Changing a nanobody against a Selaginella SAM domain-containing protein

The target is a SAM domain-containing protein from Selaginella moellendorffii.

Target sequence: MQTLEEYLGNGVLAGSSKIFTTNGYDDVHSLKSMTKNDMKSLGLTKQQQNALELRAFLDGHGLFEYADALEATRKTLAELRRGSSSVLSTRYGMKKGHASRFMEQESPLGDPKFTAGGCYLFNFTCLCNP

Starting nanobody, numbered sequentially along its chain: QVQLVESGGGLVQAGGSLKVSCAASGRYLSSFDIAWFRQAPGKEREFVSGIARNGNTVYADSVKGRFTISRDNTKNTVSLQMDSLKPEDTAVYYCAAGAFYPGDPVEPSDMGYWGQGTQVTVSS

A model of the two together, with the target as the first chain:
């Protein structure tokens, strides 16, 4: 089981657990439910917001081992996904199969990621149930 | 924020050896690819050596065979052993954390966290 501190990692979110726990985001599941408005209301910097988005994506795709290193490139999730799987492997050192997974869309049979408000997250497309 | 701190710089005669080390306060270096860069007065910062999370290493041609990079995850350090030092090696040496593919020179723009540098001076 991944602890909150392990999820926050060794970059811009390190040592920030109190901000989250004080506001009821006291486990990884709760933390991943935060919306951008929630993050802004807690006073998170843009870099911290970007790091949370990246970590949630990587965790949901079984790629969390890359979280600290990819954050350290100073690229956002969107910027990294505008590249290619080749760039991820030949420049950022992702294994080829992992780089392919990073760039793929969610399988129709896979576990979709949920956001606050009941939305499913597939390849950054939010699919909401009314 | 990751705080990288270099140590071990100093003055040495040509042909001598120095070991510089990089540590992080309160953060694990094992999660990052680590590289050493150096900058001499009036020159651009240049890549020296890197060690990836998987332990693979890369060296600039100018230091191959003379410098050895190593990582000690239990001590949370990355070190650069510099042997057969030449006056041309005189520079401020910086450690940096980021992501890179081992086997190619590392781009400074892919490194998001940097130390303050440590001076290495090689006298003739």
């Amino acid at each position: 089981m991944q602890t909150l501190e392990e999820y926050l990692g060794n970059g811009v979110l390190a040592g920030s657990s109190k901000i989250f726990t004080t506001n009821g985001y006291d486990d990884v599941h709760s933390l991943k439910s935060m919306t951008k408005n929630d993050m802004k209301s807690l006073g998170l910097t843009k870099q911290q917001q970007n790091a949370l988005e990246l970590r949630a994506f990587l965790d949901g795709h079984g790629l969390f081992e890359y979280a600290d290193a990819l954050e350290a490139t100073r690229k956002t999730l969107a910027e990294l996904r505008r590249g290619s799987s080749s760039v991820l492997s030949t420049r950022y050192g992702m294994k080829k199969g992992h780089a392919s997974r990073f760039m793929e869309q969610e399988s129709p049979l896979g576990d979709p990621k949920f956001t606050a408000g009941g939305c499913y997250l597939f390849n950054f497309t939010c699919l909401c149930n009314p | 924020q990751v705080q990288l701190v270099e140590s071990g710089g100093g003055l040495v005669q040509a042909g001598g050896s120095l070991k510089v080390s990089c540590a992080a306060s309160g953060r694990y270096l094992s999660s990052f690819d680590i590289a050493w860069f150096r900058q001499a007065p009036g020159k651009e910062r240049e890549f020296v050596s890197g060690i990836a999370r998987n332990g693979n290493t890369v060296y600039a041609d100018s230091v191959k065979g003379r410098f050895t990079i190593s990582r000690d995850n239990t001590k949370n350090t990355v070190s650069l052993q510099m042997d057969s030092l030449k006056p041309e090696d005189t520079a401020v040496y910086y450690c940096a954390a980021g992501a890179f593919y081992p086997g190619d020179p590392v781009e400074p723009s892919d490194m998001g966290y940097w130390g303050q540098g440590t001076q290495v001076t090689v006298s003739s």

All outcomes here are predicted from computed models of the target and binder together, and neither the structures nor the binding have been measured.

Round 1 applies p.Arg27Val + p.Gly98Pro to the starting nanobody, our baseline, and gives a large predicted loss. The binder's Arg27, in CDR1, originally lies against the target's Asn10 and Ala14, while Gly98 in CDR3 only grazes target Ala69 and Ala72. Valine has less reach than arginine, and proline restricts the backbone. Either could matter, but the variant cannot be placed reliably on the target. The baseline stands.

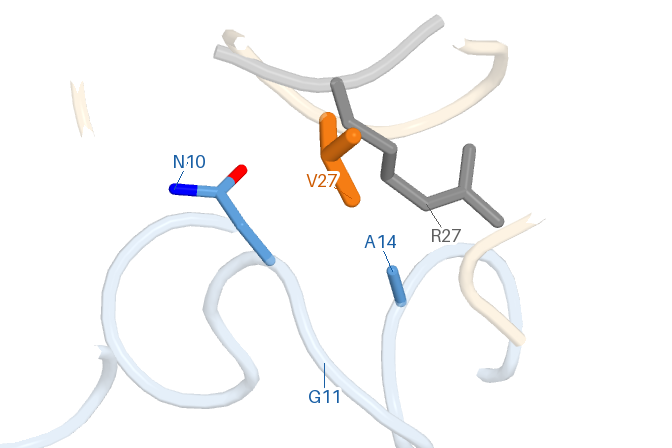
The change p.Arg27Val is shown near target Asn10, Gly11 and Ala14, with the old side chain gray, the new one orange and target residues blue. Here and below, any dashes link polar atoms that lie close in one sampled model; only those that persist from model to model count as bonds in the text.

Round 2 brings p.Tyr101Ser + p.Glu107Ile, both in CDR3, for a predicted gain. Serine gives up tyrosine's side contacts with target Arg91 and Gly93, but keeps the Thr90 contact and the hydrogen bond between its own backbone and that of Arg91. Ile107 rests against Arg91, which glutamate only brushed, perhaps because isoleucine suits the hydrocarbon part of an arginine. The binder's Asp104 also meets target Thr90, and its Asp110 adds a salt bridge to target Lys75. This pair enters the baseline.

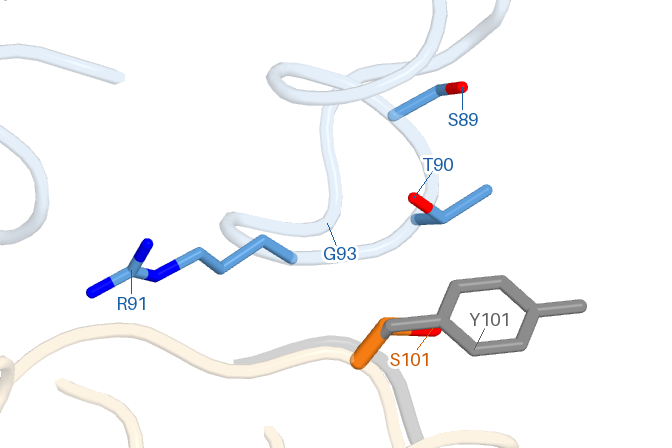
Position 101 carries p.Tyr101Ser beside target Thr90, Arg91 and Gly93.

In round 3, p.Phe32Leu + p.Asp110Gln is predicted to diminish binding sharply. The baseline's Phe32 spans target Asn10, Asp68 and Ala72, and its Asp110 touches Tyr92 and forms salt bridges with Lys75 and Arg91. Leucine lacks the broad ring and glutamine lacks the charge, so two supports may weaken at once. No dependable complex emerges, and both changes are dropped.

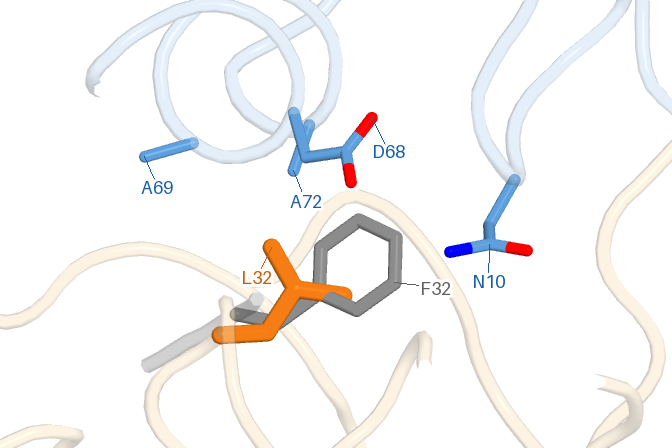
The change p.Phe32Leu appears with target Asn10, Asp68, Ala69 and Ala72.

Round 4, p.Ile107Val + p.Asp110Ser, produces a large predicted loss. Both original residues contact target Arg91. Valine offers it less hydrocarbon surface, and serine cannot form a salt bridge. Although the new arrangement is too uncertain to inspect, this second loss involving Asp110 suggests that its negative charge matters. The baseline is retained.

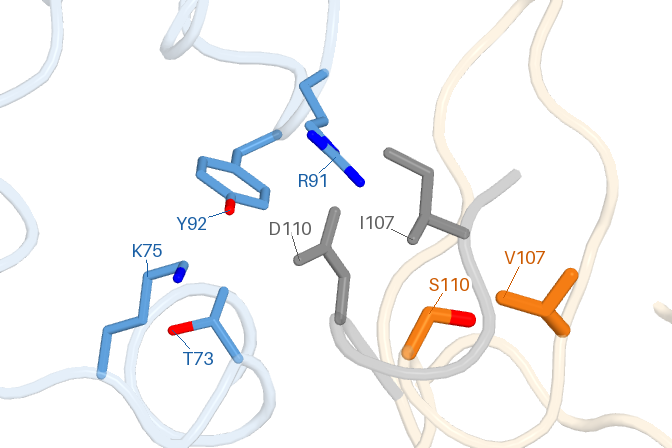
The changes p.Ile107Val + p.Asp110Ser are drawn with target Lys75, Arg91 and Tyr92.

With p.Asp104Glu + p.Tyr113Asn, round 5 is predicted to diminish binding greatly. In the baseline's CDR3, Asp104 touches target Thr90, while Tyr113 hydrogen-bonds to Glu71 and lies against Ala72 and Arg74. Glutamate keeps the charge but adds length, and asparagine may be too short to replace the ring. The model settles on no clear placement, and neither change is kept.

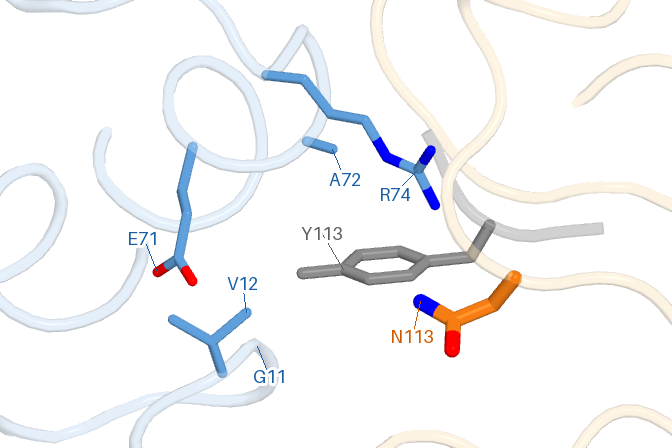
A close-up shows p.Tyr113Asn near target Glu71, Ala72 and Arg74.

Round 6 introduces p.Tyr28Asn + p.Phe100Met, and the result is a predicted loss. Locally, little differs: the backbone at binder position 28 still hydrogen-bonds to target Asn10, and methionine skims target Arg91, Tyr92 and Gly93 as phenylalanine did. Elsewhere, binder Val2 gains contact with Gly11, and Ser101 with Arg91 and the Thr90 backbone. However, Ile107 leaves Arg91 and Asp110 loses its bridge to Lys75, which may outweigh those additions. The baseline stays.

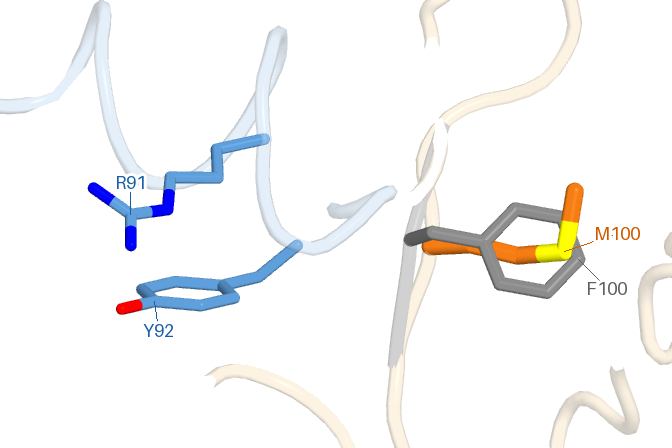
The change p.Phe100Met sits beside target Arg91 and Tyr92.

A large predicted loss follows p.Arg53Pro + p.Tyr113Phe in round 7. The binder's Arg53, in CDR2, lies against target Ala69 and hydrogen-bonds to the Tyr92 backbone. Proline cannot supply that bond and may distort the loop, while phenylalanine lacks the hydroxyl that Tyr113 can offer Glu71. With no trustworthy complex, the two effects cannot be separated. Both changes are discarded.

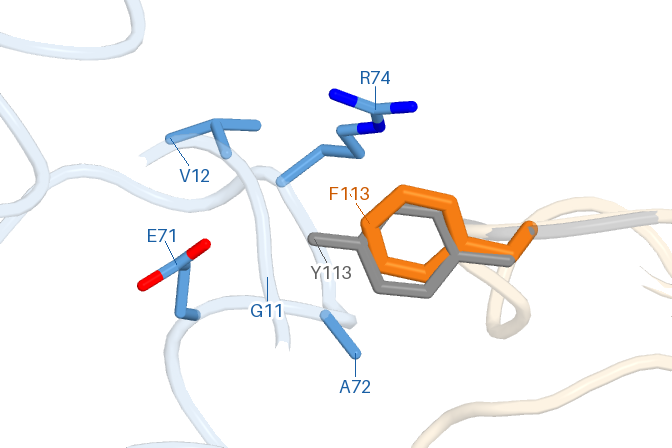
Overlaid on the baseline's pose, p.Tyr113Phe is shown with target Glu71, Ala72 and Arg74.

Round 8 tests p.Ser101Asp + p.Gly112Tyr, which is predicted to diminish binding severely. Both CDR3 positions normally bond through their backbones, Ser101 to target Arg91 and Gly112 to target Ala72 and Arg74. The variant's position is unresolved, but a tyrosine ring could crowd the close approach that glycine allows. Any attraction between the new aspartate and Arg91 does not rescue the pair, so the baseline holds.

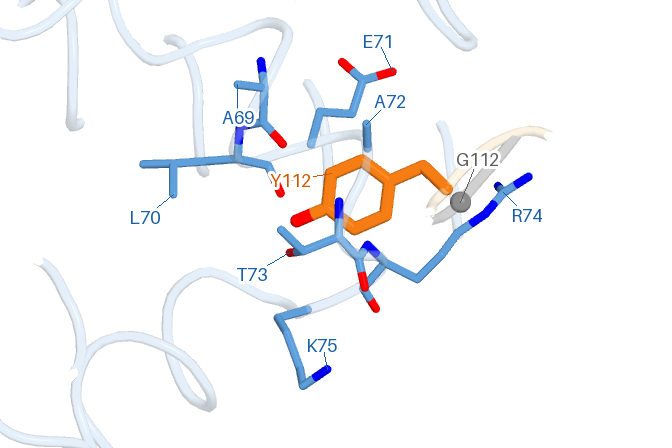
The change p.Gly112Tyr is laid onto the baseline's pose near target Ala72, Thr73 and Arg74.

Round 9 combines p.Arg27Ser + p.Asp104Trp, for a large predicted loss. Serine probably cannot cover target Asn10 and Ala14 as the binder's arginine does. Tryptophan puts a bulky ring where a short polar side chain meets target Thr90. These remain inferences, since the model finds no convincing fit. Neither change goes forward.

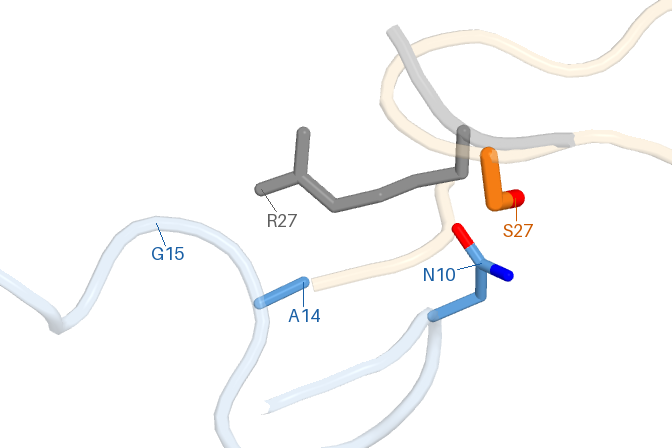
The change p.Arg27Ser is pictured with target Asn10, Ala14 and Gly15.

In round 10, p.Gly103Asp + p.Asp104Thr is predicted to boost binding. The binder's Thr104 keeps the contact with target Thr90 and adds a hydrogen bond to its backbone. A compact side chain with both a hydroxyl and a methyl group seems well suited here. Position 103 has no lasting target contact before or after, though an indirect effect on the CDR3 loop is possible. Both changes join the baseline.

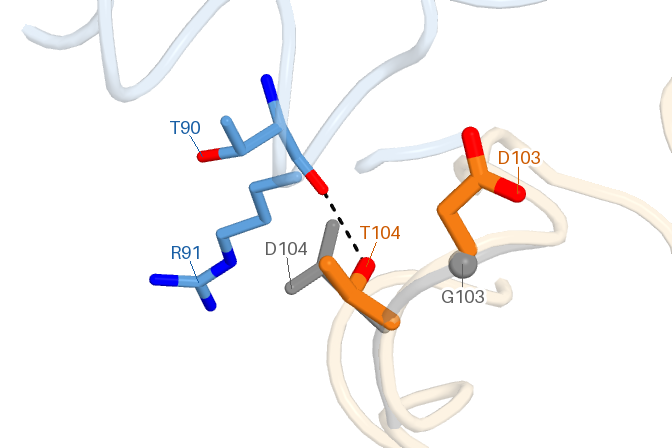
The changes p.Gly103Asp + p.Asp104Thr are shown by target Thr90 and Arg91.

Round 11 makes p.Ser31Arg + p.Asp33Tyr in CDR1, and the predicted loss is large. The baseline's Ser31 touches and hydrogen-bonds to target Asp68, while Asp33 only just reaches target Tyr92. Arginine would complement Asp68 in charge, but both replacements are much bigger and may not fit. The variant has no reliable placement and is set aside.

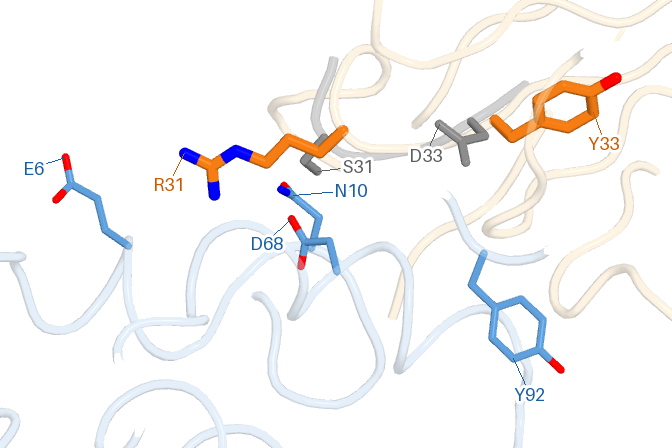
The changes p.Ser31Arg + p.Asp33Tyr appear with target Asn10, Asp68 and Tyr92.

For round 12, p.Arg53Ser + p.Thr104Ser gives a predicted loss. Ser53 makes no consistent target contact, whereas arginine reached Ala69. Ser104 preserves the hydrogen bond to the target's Thr90 backbone but no longer nestles against that residue, which fits the removal of threonine's methyl group. Each shortening costs a contact, so either may contribute. The baseline keeps Arg53 and Thr104.

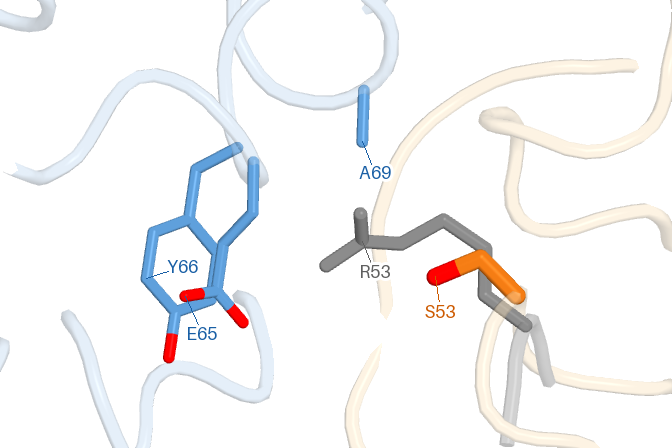
The change p.Arg53Ser is drawn near target Glu65, Tyr66 and Ala69.

Round 13, p.Ala99Val + p.Tyr113Lys, is predicted to diminish binding strongly. The binder's small Ala99 touches both Ala69 and Tyr92 of the target, where a branched valine may be too wide. Lysine could in principle pair with target Glu71, but lacks the flat ring that Tyr113 sets against Ala72. The modeled complex is too doubtful to tell which matters, and the baseline is unchanged.

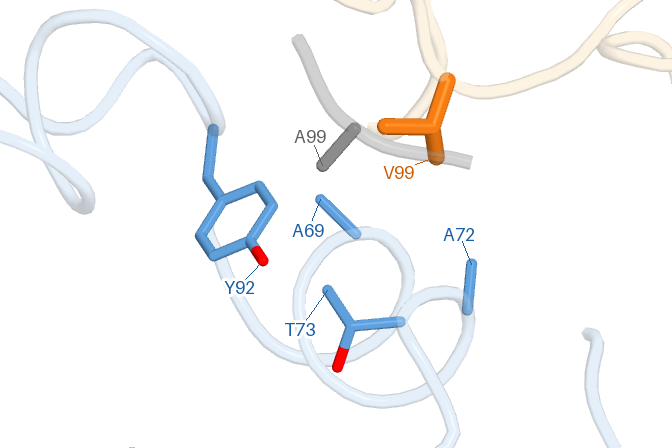
A close-up places p.Ala99Val among target Ala69, Ala72, Thr73 and Tyr92.

The changes in round 14 are p.Arg27Glu + p.Tyr28Glu, and they bring a large predicted loss. They alter both the binder side chain that covers target Asn10 and Ala14 and the neighbor whose backbone bonds to Asn10. Two negative charges may be unwelcome near target Asp68, although no firm structure confirms this. Since neutral replacements of Arg27 also accompany large losses, repulsion need not be the explanation. The pair is rejected.

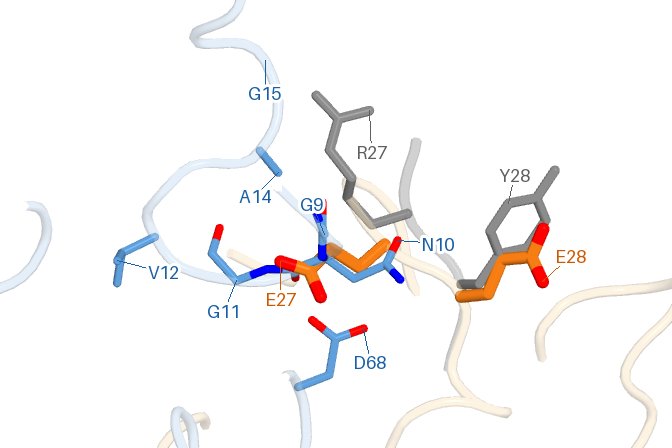
The changes p.Arg27Glu + p.Tyr28Glu are overlaid on the baseline's pose with target Asn10, Ala14 and Asp68.

Round 15 pairs p.Phe32Arg + p.Arg53Ile and is predicted to diminish binding steeply. A flexible, charged chain replaces the ring that meets target Asn10, Asp68 and Ala72, and a shorter, branched residue replaces the arginine reaching target Ala69. The variant yields no credible placement. Both positions have featured in earlier losses, suggesting that their original shapes matter, and the baseline keeps them.

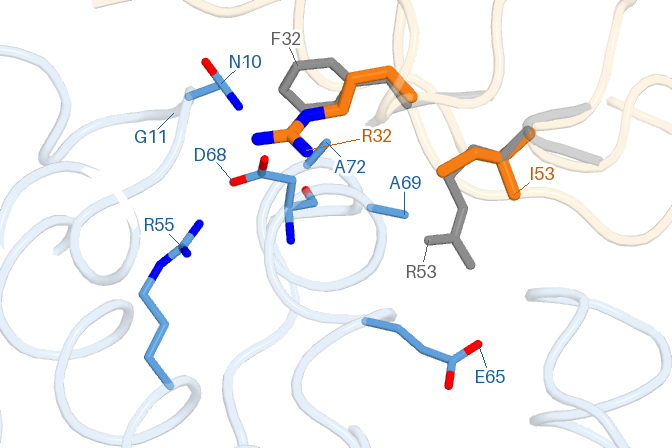
Set onto the baseline's pose, p.Phe32Arg + p.Arg53Ile is shown with target Asn10, Asp68, Ala69 and Ala72.

Round 16 applies p.Tyr28Thr + p.Ser31Thr in CDR1, yielding a predicted gain. Thr28 maintains the backbone hydrogen bond to target Asn10, and Thr31 touches and hydrogen-bonds to target Asp68 just as serine did. These unchanged contacts do not explain the improvement. Branched threonines might steady the loop, but that is conjecture. The pair becomes part of the baseline.

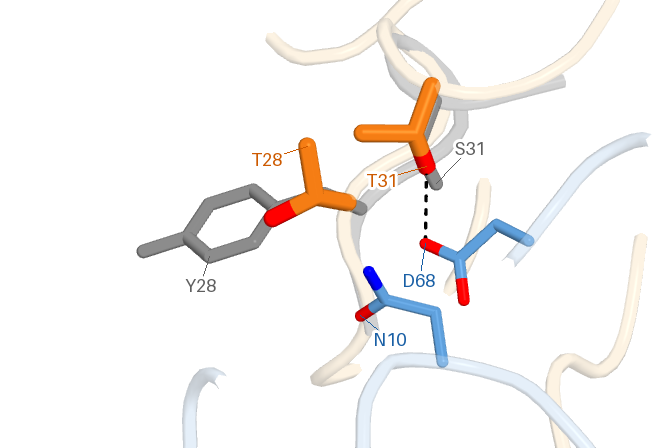
The changes p.Tyr28Thr + p.Ser31Thr are drawn beside target Asn10 and Asp68.

In round 17, p.Phe100Tyr + p.Gly112Ala leads to a large predicted loss. The binder's Phe100 only skims target Arg91, Tyr92 and Gly93, whereas Gly112 makes backbone hydrogen bonds to Ala72 and Arg74. Even a methyl group might disturb that close fit, consistent with round 8. The added hydroxyl at position 100 could also be responsible, as the complex is left undefined. Neither change is adopted.

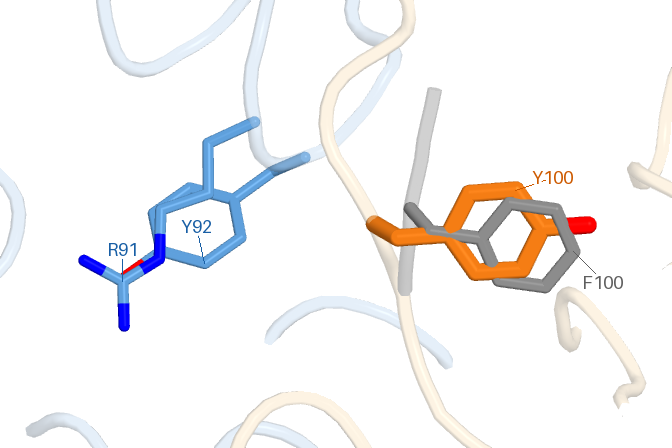
The change p.Phe100Tyr is overlaid on the baseline's pose next to target Arg91 and Tyr92.

The best design overall is the round 16 baseline, carrying p.Tyr28Thr + p.Ser31Thr + p.Tyr101Ser + p.Gly103Asp + p.Asp104Thr + p.Glu107Ile. It shows a large predicted gain over the starting nanobody, and its interface is modeled with confidence.

Final sequence: QVQLVESGGGLVQAGGSLKVSCAASGRTLSTFDIAWFRQAPGKEREFVSGIARNGNTVYADSVKGRFTISRDNTKNTVSLQMDSLKPEDTAVYYCAAGAFSPDTPVIPSDMGYWGQGTQVTVSS

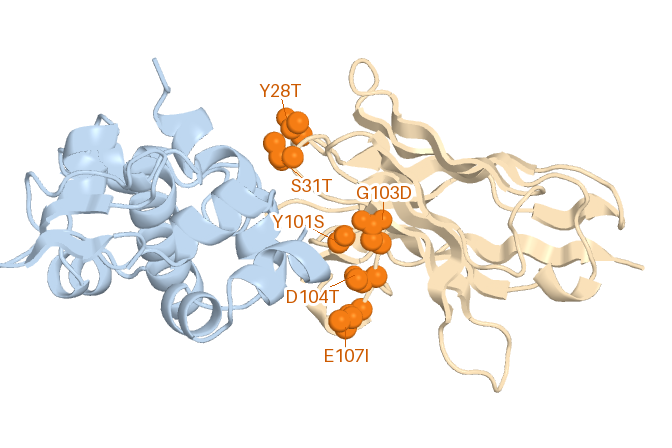
The final complex shows the target in pale blue, the binder in pale orange and the side chains that differ from the start as orange spheres.

Every round changes two residues, so what this target wants is inferred from pairs. Around target Asn10, Ala14 and Asp68, the predictions favor a long Arg27, an aromatic Phe32 and a small hydroxyl-bearing residue at 31, with threonine at both 28 and 31 in the best design. Position 28 bonds through its backbone, as do the binder's Gln1 and Val2, to target Gly11 and Asn10 respectively.

Along target Ala69 and Ala72, they favor the reach of Arg53, a small Ala99, glycine at 112 for backbone bonding, and tyrosine at 113. At target Thr90, Arg91 and Tyr92, they favor a small Ser101 with its backbone bond intact, Thr104 for both hydrogen bonding and close contact, a hydrophobic Ile107, and a negatively charged Asp110 to pair with Arg91. The bonds from Tyr113 to Glu71 and from Asp110 to Lys75 are absent from the final model, so they appear less essential.

The predictions disfavor shortening Arg27 or Arg53, replacing Phe32 or Tyr113, neutralizing Asp110, enlarging Ala99 or Gly112, and placing long or bulky side chains at 31 or 104. They favor compact residues that preserve the backbone hydrogen bonds and fit closely against the target.